The target is an antitoxin VbhA domain-containing protein from Acetobacteraceae, possibly a single domain of it. Its site is a mostly helical surface where aromatic and aliphatic side chains lie among polar ones.

Target sequence: MEECGNNDQSRPSITAEERRQRQEAVDYARGSCRLEGVILDAEIERINTRFIQGELTMNEHFEELQRHLDR

The binder is a 120-residue nanobody with this starting sequence: QVQLVESGGGLVQAGGSLRLSCAASGFTINDWDAAWYRQAPGKQRELVAAILPNGITSYADFVKGRFTISRGNAKNTVYLQMNSLSVEDTAVYYCATAAALAPSQPRFYWGQGTQVTVSS

Here is the predicted structure of the unmutated complex.
């Protein structure tokens, strides 16, 4: 059976304006990392994408980052 | 050397206000995500408020509009204005930032904490 069961596609629960603000914040942080010669790893990028898309609240985003970065 | 130093804690009566400050040194905190956490005795540390580099903010549900996180751009400082304090707000408050400071990968940096005690 194919993955066609995704007919209940969840829309992000945040507004387009909020998504743009989140994208801007993540882009700012990525830029700051680049100036320090740091490339974000794949897990950080995945966490950031979930935040931008509204899958994580800002508090959940911080918790995911904290859990990953404090290891 | 990277350092975060909290100040402004103390003893306050219920209904009162305090303003916490987090002074950063060794880096520019305004370029990075910053947050306030708190930990009461016997409880897990919990997020209170966060602010991103573009200024968007978020608060824990228990804040209920009583606290405001902000930045002091000219002072390399993050603030937490706490109003309408109650006994349940008694905790050590910690400043934190998620920053990448060469040559390190991104990590959380934590202050030592400042005690807030609310009496009835």
């Amino acid at each position: 059976m194919e993955e066609c069961g995704n007919n209940d596609q969840s829309r992000p629960s945040i507004t387009a304006e909020e998504r743009r603000q989140r994208q801007e914040a993540v882009d700012y942080a990525r830029g700051s990392c680049r100036l320090e010669g740091v490339i974000l790893d794949a897990e950080i990028e995945r966490i950031n994408t979930r935040f931008i898309q509204g899958e994580l609240t800002m508090n959940e985003h911080f918790e995911e980052l904290q859990r990953h970065l404090d290891r | 050397q990277v350092q975060l130093v909290e100040s402004g804690g103390g003893l306050v009566q219920a209904g009162g206000s305090l303003r916490l400050s987090c002074a950063a040194s060794g880096f520019t905190i305004n370029d990075w995500d910053a947050a306030w956490y708190r930990q009461a005795p016997g409880k897990q540390r919990e997020l209170v408020a966060a602010i991103l580099p573009n200024g968007i903010t978020s608060y824990a549900d228990f804040v209920k509009g009583r606290f405001t996180i902000s930045r002091g751009n000219a002072k390399n400082t993050v603030y937490l204005q706490m109003n309408s304090l109650s006994v349940e707000d008694t905790a050590v408050y910690y400043c934190a930032t998620a920053a990448a400071l060469a040559p390190s990968q991104p990590r959380f940096y934590w202050g030592q904490g400042t005690q807030v005690t609310v009496s009835s």

All structures and binding outcomes here are computed predictions rather than measurements. Residues are numbered sequentially along each chain, not by an antibody scheme. Each trial mutates the parent, the best design so far, and is compared with it.

Trial 1 makes p.Pro53Ile + p.Gln105Arg. Binder Pro53, in the CDR2 loop, rests against target Tyr28, while Gln105 in CDR3 grazes target Val38 and Ile39. Per the model, binding moves upward, and the variant becomes the parent. Ile53 reaches target Ala29 as well as Tyr28, Arg105 brushes target Asp41 and Leu69, and binder Asp31 loses its contacts with Tyr28. Broader nonpolar packing may help, but the two mutations' contributions cannot be separated.

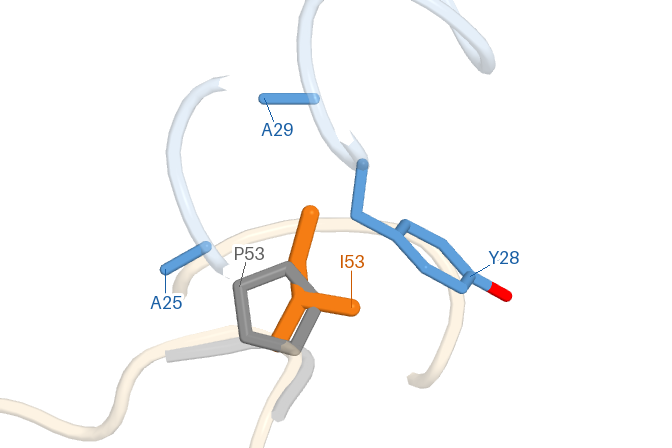
The p.Pro53Ile site, with the old side chain gray, the new one orange, and target Ala25, Tyr28 and Ala29 blue. Throughout, dashed lines are the polar contacts of just the one model drawn; the discussion ignores those that don't recur across predictions.

Trial 2 makes p.Phe108Asn in CDR3, where the ring lies against target Phe62, Leu65, Gln66 and Leu69. The mutation is predicted to impair binding severely. The variant cannot be placed reliably on the target. A small polar amide is probably a poor substitute for a ring on this largely hydrophobic patch.

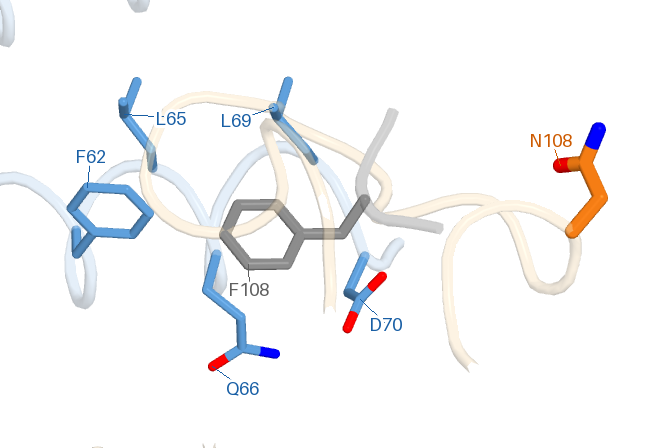
The p.Phe108Asn variant overlaid on the parent's pose, with target Phe62, Leu65, Gln66 and Leu69.

Trial 3 introduces p.Arg107Met at a CDR3 residue that only skims target Leu69. The variant is predicted to perform far worse than the parent. No dependable binding pose emerges, and the arginine's marginal contact does not explain so large a loss.

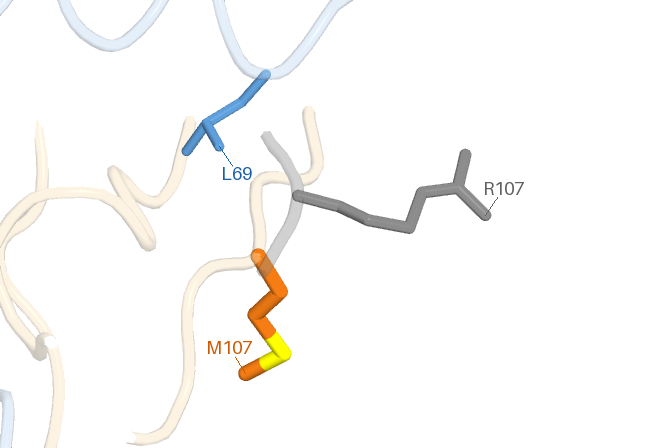
The p.Arg107Met variant overlaid on the parent's pose, beside target Leu69.

Trial 4 tests p.Leu52Ala in CDR2, where the leucine nestles among target Ala25, Phe51, Met58 and Phe62. In the modelled complex, the variant binds far less favorably than the parent. Its placement is uncertain. Alanine's single methyl group is presumably too short to span this hydrophobic cluster.

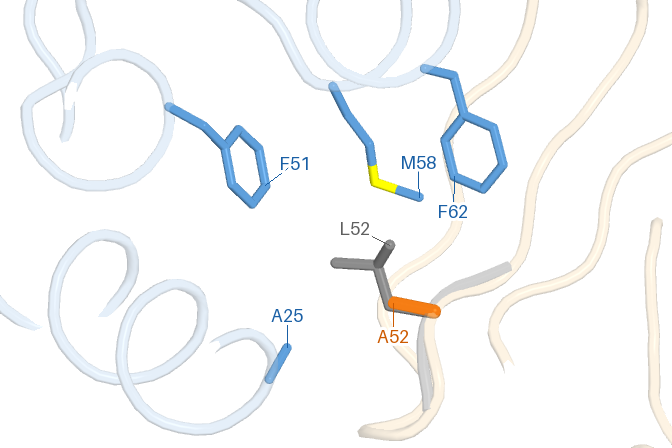
The p.Leu52Ala variant overlaid on the parent's pose, with target Ala25, Phe51, Met58 and Phe62.

Trial 5 makes p.Ile56Met at a CDR2 position that contacts target Gln21 and Met58. Predicted binding moves upward, and the mutation is carried forward. Met56 keeps both contacts and adds target Arg22, while binder Asn54 gains packing against target Glu24. The longer, flexible side chain probably lies well along the aliphatic portions of the target's polar residues.

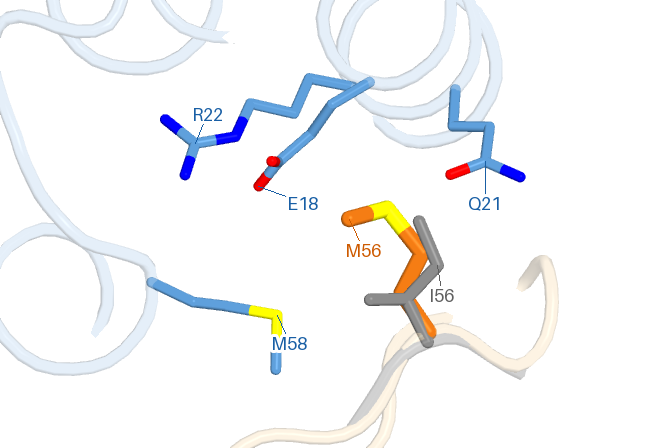
The p.Ile56Met site with target Glu18, Gln21, Arg22 and Met58.

Trial 6 introduces p.Tyr59Gln + p.Ala100Met. Binder Tyr59 in CDR2 forms a backbone hydrogen bond to target Asn59, and Ala100 in CDR3 sits against target Val38. Together the mutations impair predicted binding. Gln59 retains the backbone bond and Met100 adds target Cys33, but binder Ala102 loses its backbone bond to target Glu36, and binder Phe108 leaves target Leu65. Bulk at position 100 may displace CDR3, although losing the tyrosine could also matter.

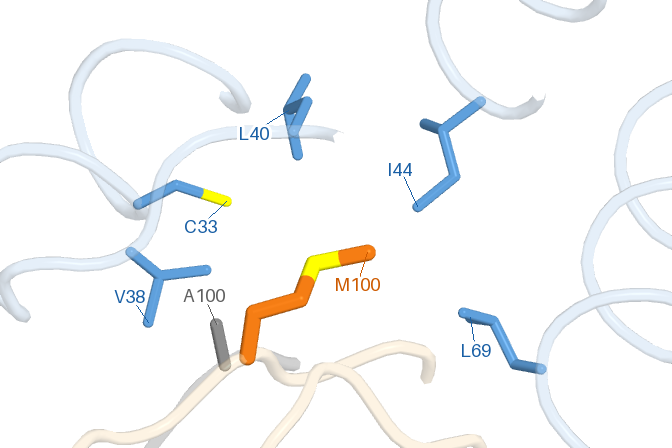
The p.Ala100Met site with target Cys33, Val38, Leu40, Ile44 and Leu69.

Trial 7 tests p.Ile53Val, shortening a side chain that meets target Tyr28 and Ala29. The variant is expected to perform worse than the parent. Val53 keeps Tyr28 but trades Ala29 for target Ala25. Binder Asp31 gains a hydrogen bond to Tyr28 while losing its backbone bond to target Ser32, and binder Asn54 loses packing against target Glu24 and Ala25. Isoleucine's extra carbon seems to help seat the neighboring residues.

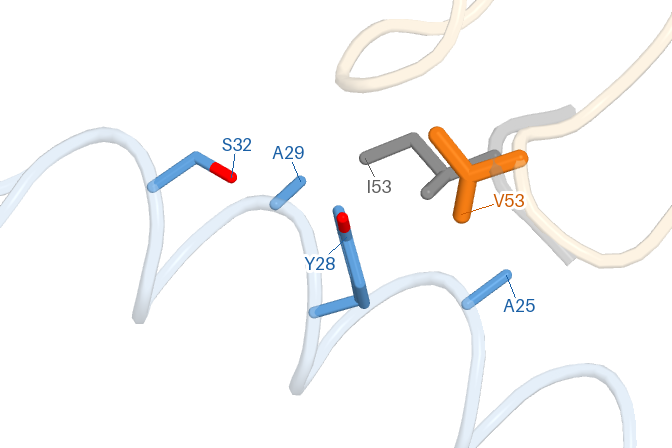
The p.Ile53Val site with target Ala25, Tyr28, Ala29 and Ser32.

Trial 8 makes p.Ala34Lys + p.Arg105Pro. In the parent, Ala34 of CDR1 lightly touches target Phe62, and Arg105 grazes target Arg71. The variant is predicted to bind less favorably than the parent. Lys34 still only brushes Phe62, and Pro105 skims target Val38. Target Ala29 switches partners from binder Ile53 to Trp32, which leaves target Glu36. Binder Tyr37 gains Phe62, but Asp31 loses its backbone bond to target Ser32. This suggests a shift of CDR1, attributable to neither mutation alone.

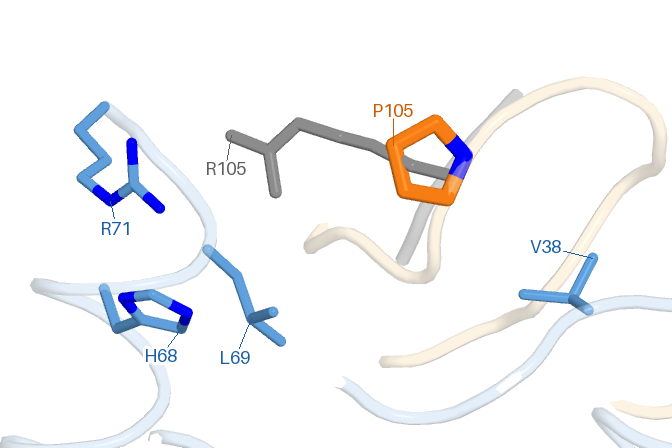
The p.Arg105Pro site with target Val38, His68, Leu69 and Arg71.

Trial 9 introduces p.Tyr59Asp + p.Arg107Leu. Binder Tyr59 bonds through its backbone to target Asn59, and Arg107 has a glancing contact with target Leu69. Per the model, binding moves sharply downward. The complex is too uncertain for contacts to be read. The result fits a need for Arg107, as in trial 3, though the added aspartate may contribute.

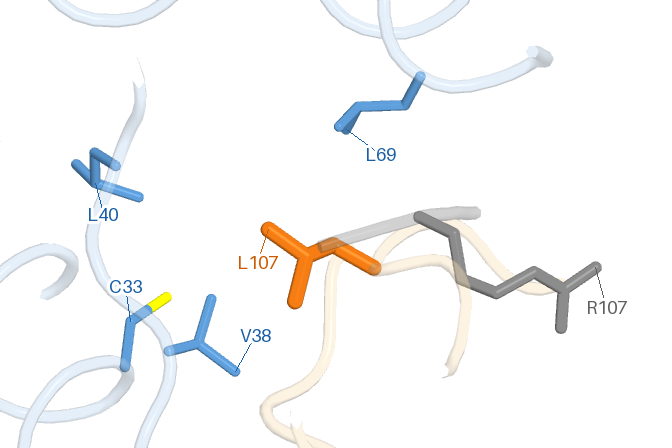
The p.Arg107Leu site with target Cys33, Val38, Leu40 and Leu69.

Trial 10 tests p.Ser58Leu + p.Ala100Arg. Binder Ser58 in CDR2 touches target Met58 and hydrogen-bonds to target Asn59, while Ala100 abuts target Val38. Introduced into this binder, the pair greatly impairs predicted binding. No reliable pose is found. Both mutations put large side chains in place of small ones, so crowding at either site is plausible.

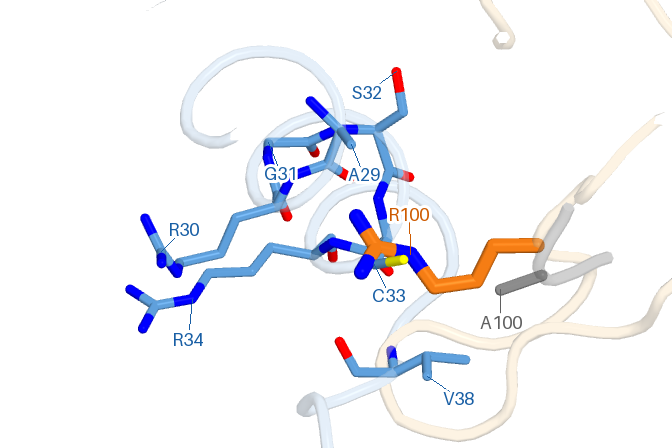
The p.Ala100Arg site, with the variant overlaid on the parent's pose near target Ser32, Cys33, Arg34 and Val38.

Trial 11 makes p.Ala50Ile + p.Ser58Thr in CDR2. Binder Ala50 lies against target Phe62, and Ser58 engages target Met58 and Asn59. The variant performs far worse than the parent in the prediction. Its position on the target is unresolved. Threonine retains a hydroxyl, but both new residues branch close to the backbone, where there may be little room.

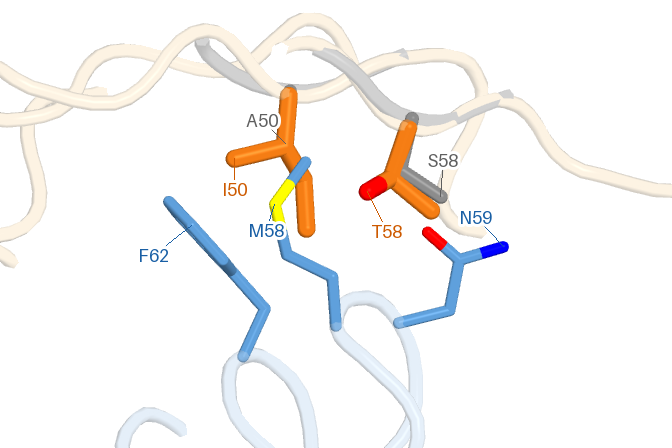
The p.Ala50Ile + p.Ser58Thr variant overlaid on the parent's pose, with target Met58, Asn59 and Phe62.

Trial 12 introduces p.Met56Phe + p.Leu101Lys. Binder Met56 runs along target Gln21, Arg22 and Met58, and Leu101 in CDR3 just reaches target Glu36. In the modelled complex, the variant binds much less favorably. Phe56 contacts target Glu18 and Gln21 but gives up Arg22 and Met58, while Lys101 makes only faint contact with Glu36 despite their opposite charges. A rigid ring may be unable to follow methionine's path, though its effect is not isolated.

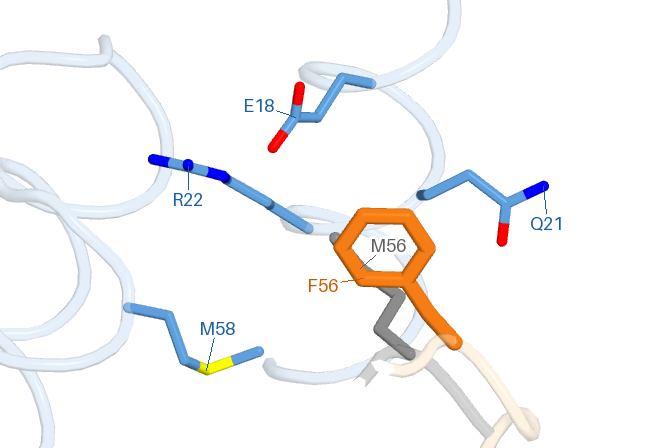
The p.Met56Phe site with target Glu18, Gln21, Arg22 and Met58.

Trial 13 tests p.Ala100Pro at the CDR3 contact with target Val38. Computed binding moves steeply downward. Pro100 adds target Cys33 and Glu36, yet binder Trp32 leaves Glu36, binder Leu52 leaves target Phe62, and binder Asn54 loses its hydrogen bond to target Glu24. Proline's bulk or constrained backbone may shift the binder, gaining local contacts at the expense of others.

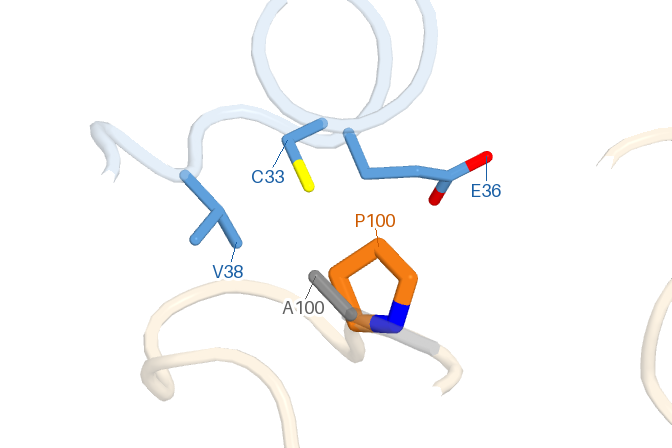
The p.Ala100Pro site with target Cys33, Glu36 and Val38.

Trial 14 makes p.Asp33Arg, reversing the charge of a CDR1 residue that rests on target Phe62. The mutation is predicted to impair binding strongly. Arg33 still meets Phe62, now joined by binder Tyr37. Binder Trp32 exchanges target Ser32 and Glu36 for Ala29 and Leu65, and binder Asp31 loses its backbone bond to Ser32. Accommodating the long, positive side chain appears to rearrange CDR1.

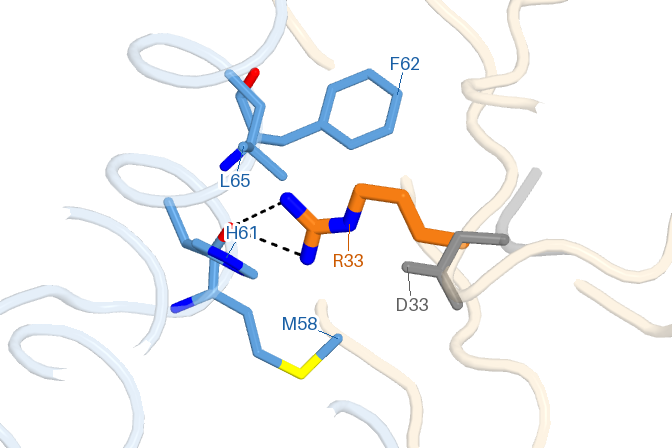
The p.Asp33Arg site with target Met58, His61, Phe62 and Leu65.

Trial 15 introduces p.Phe108Val, replacing the ring that covers target Phe62, Leu65, Gln66 and Leu69. The variant is predicted to perform worse than the parent. Val108 touches target Gln66, Leu69 and Asp70. Binder Leu47 gains target Glu63, and binder Asn54 loses packing against target Glu24. Valine is hydrophobic but apparently too short to reach Phe62 and Leu65.

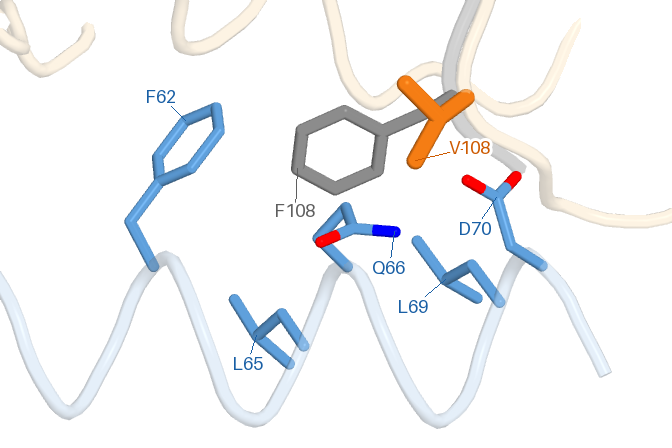
The p.Phe108Val site with target Phe62, Leu65, Gln66, Leu69 and Asp70.

Trial 16 tests p.Leu52Ile at the contact with target Ala25, Phe51, Met58 and Phe62. In the modelled complex, the variant binds far less favorably than the parent. Ile52 retains only Met58. Binder Asp31 and Asn54 lose their hydrogen bonds to target Ser32 and Glu24, respectively, and new framework contacts from Tyr37 and Leu47 do not compensate. Because leucine and isoleucine are isomers, shape probably matters here as well as size.

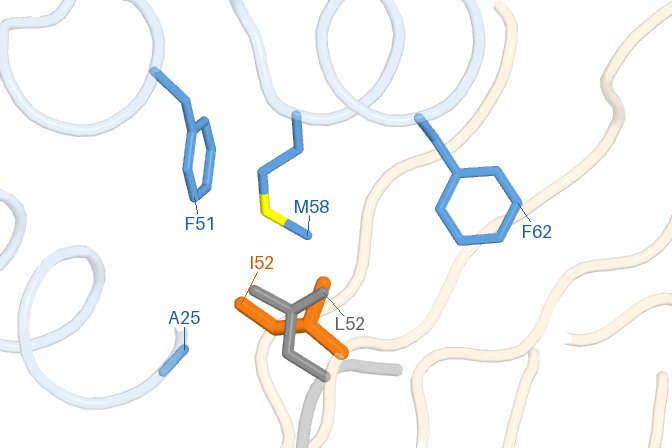
The p.Leu52Ile site with target Ala25, Phe51, Met58 and Phe62.

Trial 17 makes p.Phe108Ile, again changing the residue facing target Phe62, Leu65, Gln66 and Leu69. Per the model, binding moves far downward. Ile108 holds only Gln66 and Leu69, and binder Leu52 also loses Phe62. Like valine, isoleucine seems to lack the ring's reach, and the further loss at Leu52 may explain its larger penalty.

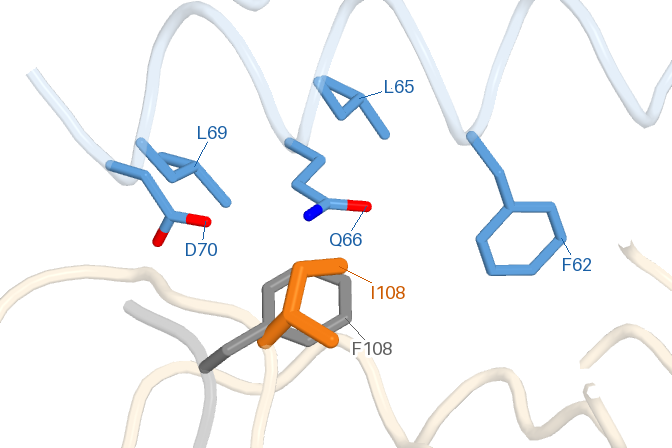
The p.Phe108Ile site with target Phe62, Leu65, Gln66, Leu69 and Asp70.

Trial 18 introduces p.Ala98Leu at a CDR3 position with no consistent target contact. The mutation improves predicted binding and is kept. Leu98 lightly touches target Leu65 and Leu69, and binder Tyr37 gains a hydrogen bond to target Gln66, while binder Ser58 and Tyr59 lose theirs to target Asn59. Leucine may fill space beside the hydrophobic patch, although such faint contacts explain the gain only in part.

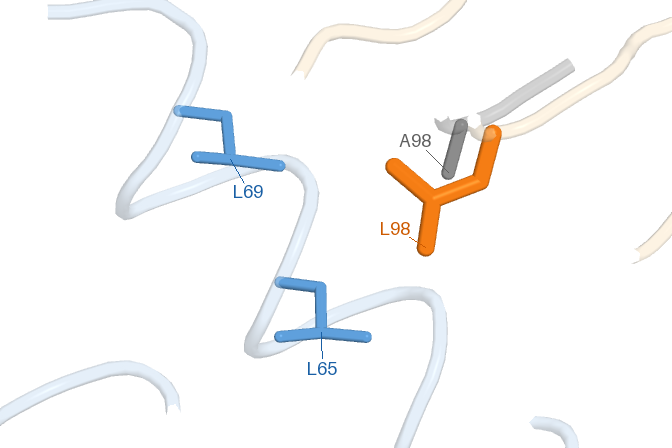
The p.Ala98Leu site with target Leu65 and Leu69.

The best design overall carries p.Pro53Ile + p.Ile56Met + p.Ala98Leu + p.Gln105Arg. Its predicted binding is far better than that of the starting design, and its interface is modelled with confidence.

Final sequence: QVQLVESGGGLVQAGGSLRLSCAASGFTINDWDAAWYRQAPGKQRELVAAILINGMTSYADFVKGRFTISRGNAKNTVYLQMNSLSVEDTAVYYCATLAALAPSRPRFYWGQGTQVTVSS

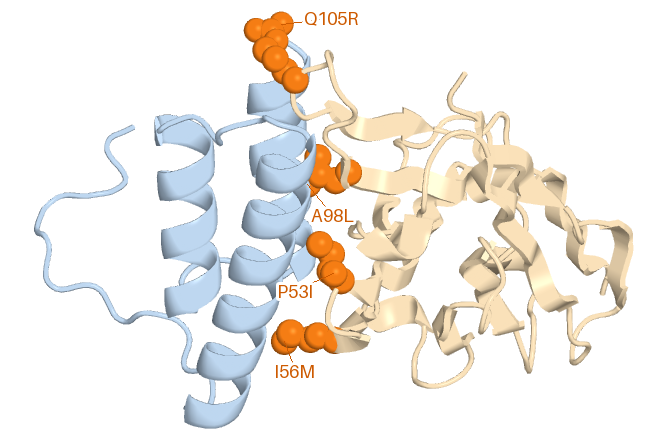
The whole final complex, with the target pale blue, the binder pale orange, and side chains that differ from the start as orange spheres.

Against this target, the predictions favor a binder that closely fits the hydrophobic surface around target Phe62. Two binder residues appear to anchor it: leucine at 52, spanning target Ala25, Phe51, Met58 and Phe62, and phenylalanine at 108, spanning target Phe62, Leu65, Gln66 and Leu69. Every smaller or beta-branched replacement tried at these positions is disfavored. Around them, the predictions prefer nonpolar side chains with enough reach: isoleucine over valine at 53, flexible methionine over isoleucine at 56, and leucine over alanine at 98. Hydrogen bonds complete the interface, joining binder Asp31, Tyr37, Asn54 and Ala102 to target Ser32, Gln66, Glu24 and Glu36, respectively.

The predictions also favor keeping binder Arg107, despite its sparse contact, and avoiding arginine at 33 and proline at 100. Small residues at binder positions 50, 58 and 100 look safest, although that evidence comes mostly from paired mutations. An added local contact tends not to raise predicted binding when it disturbs the anchors or the seating of CDR1.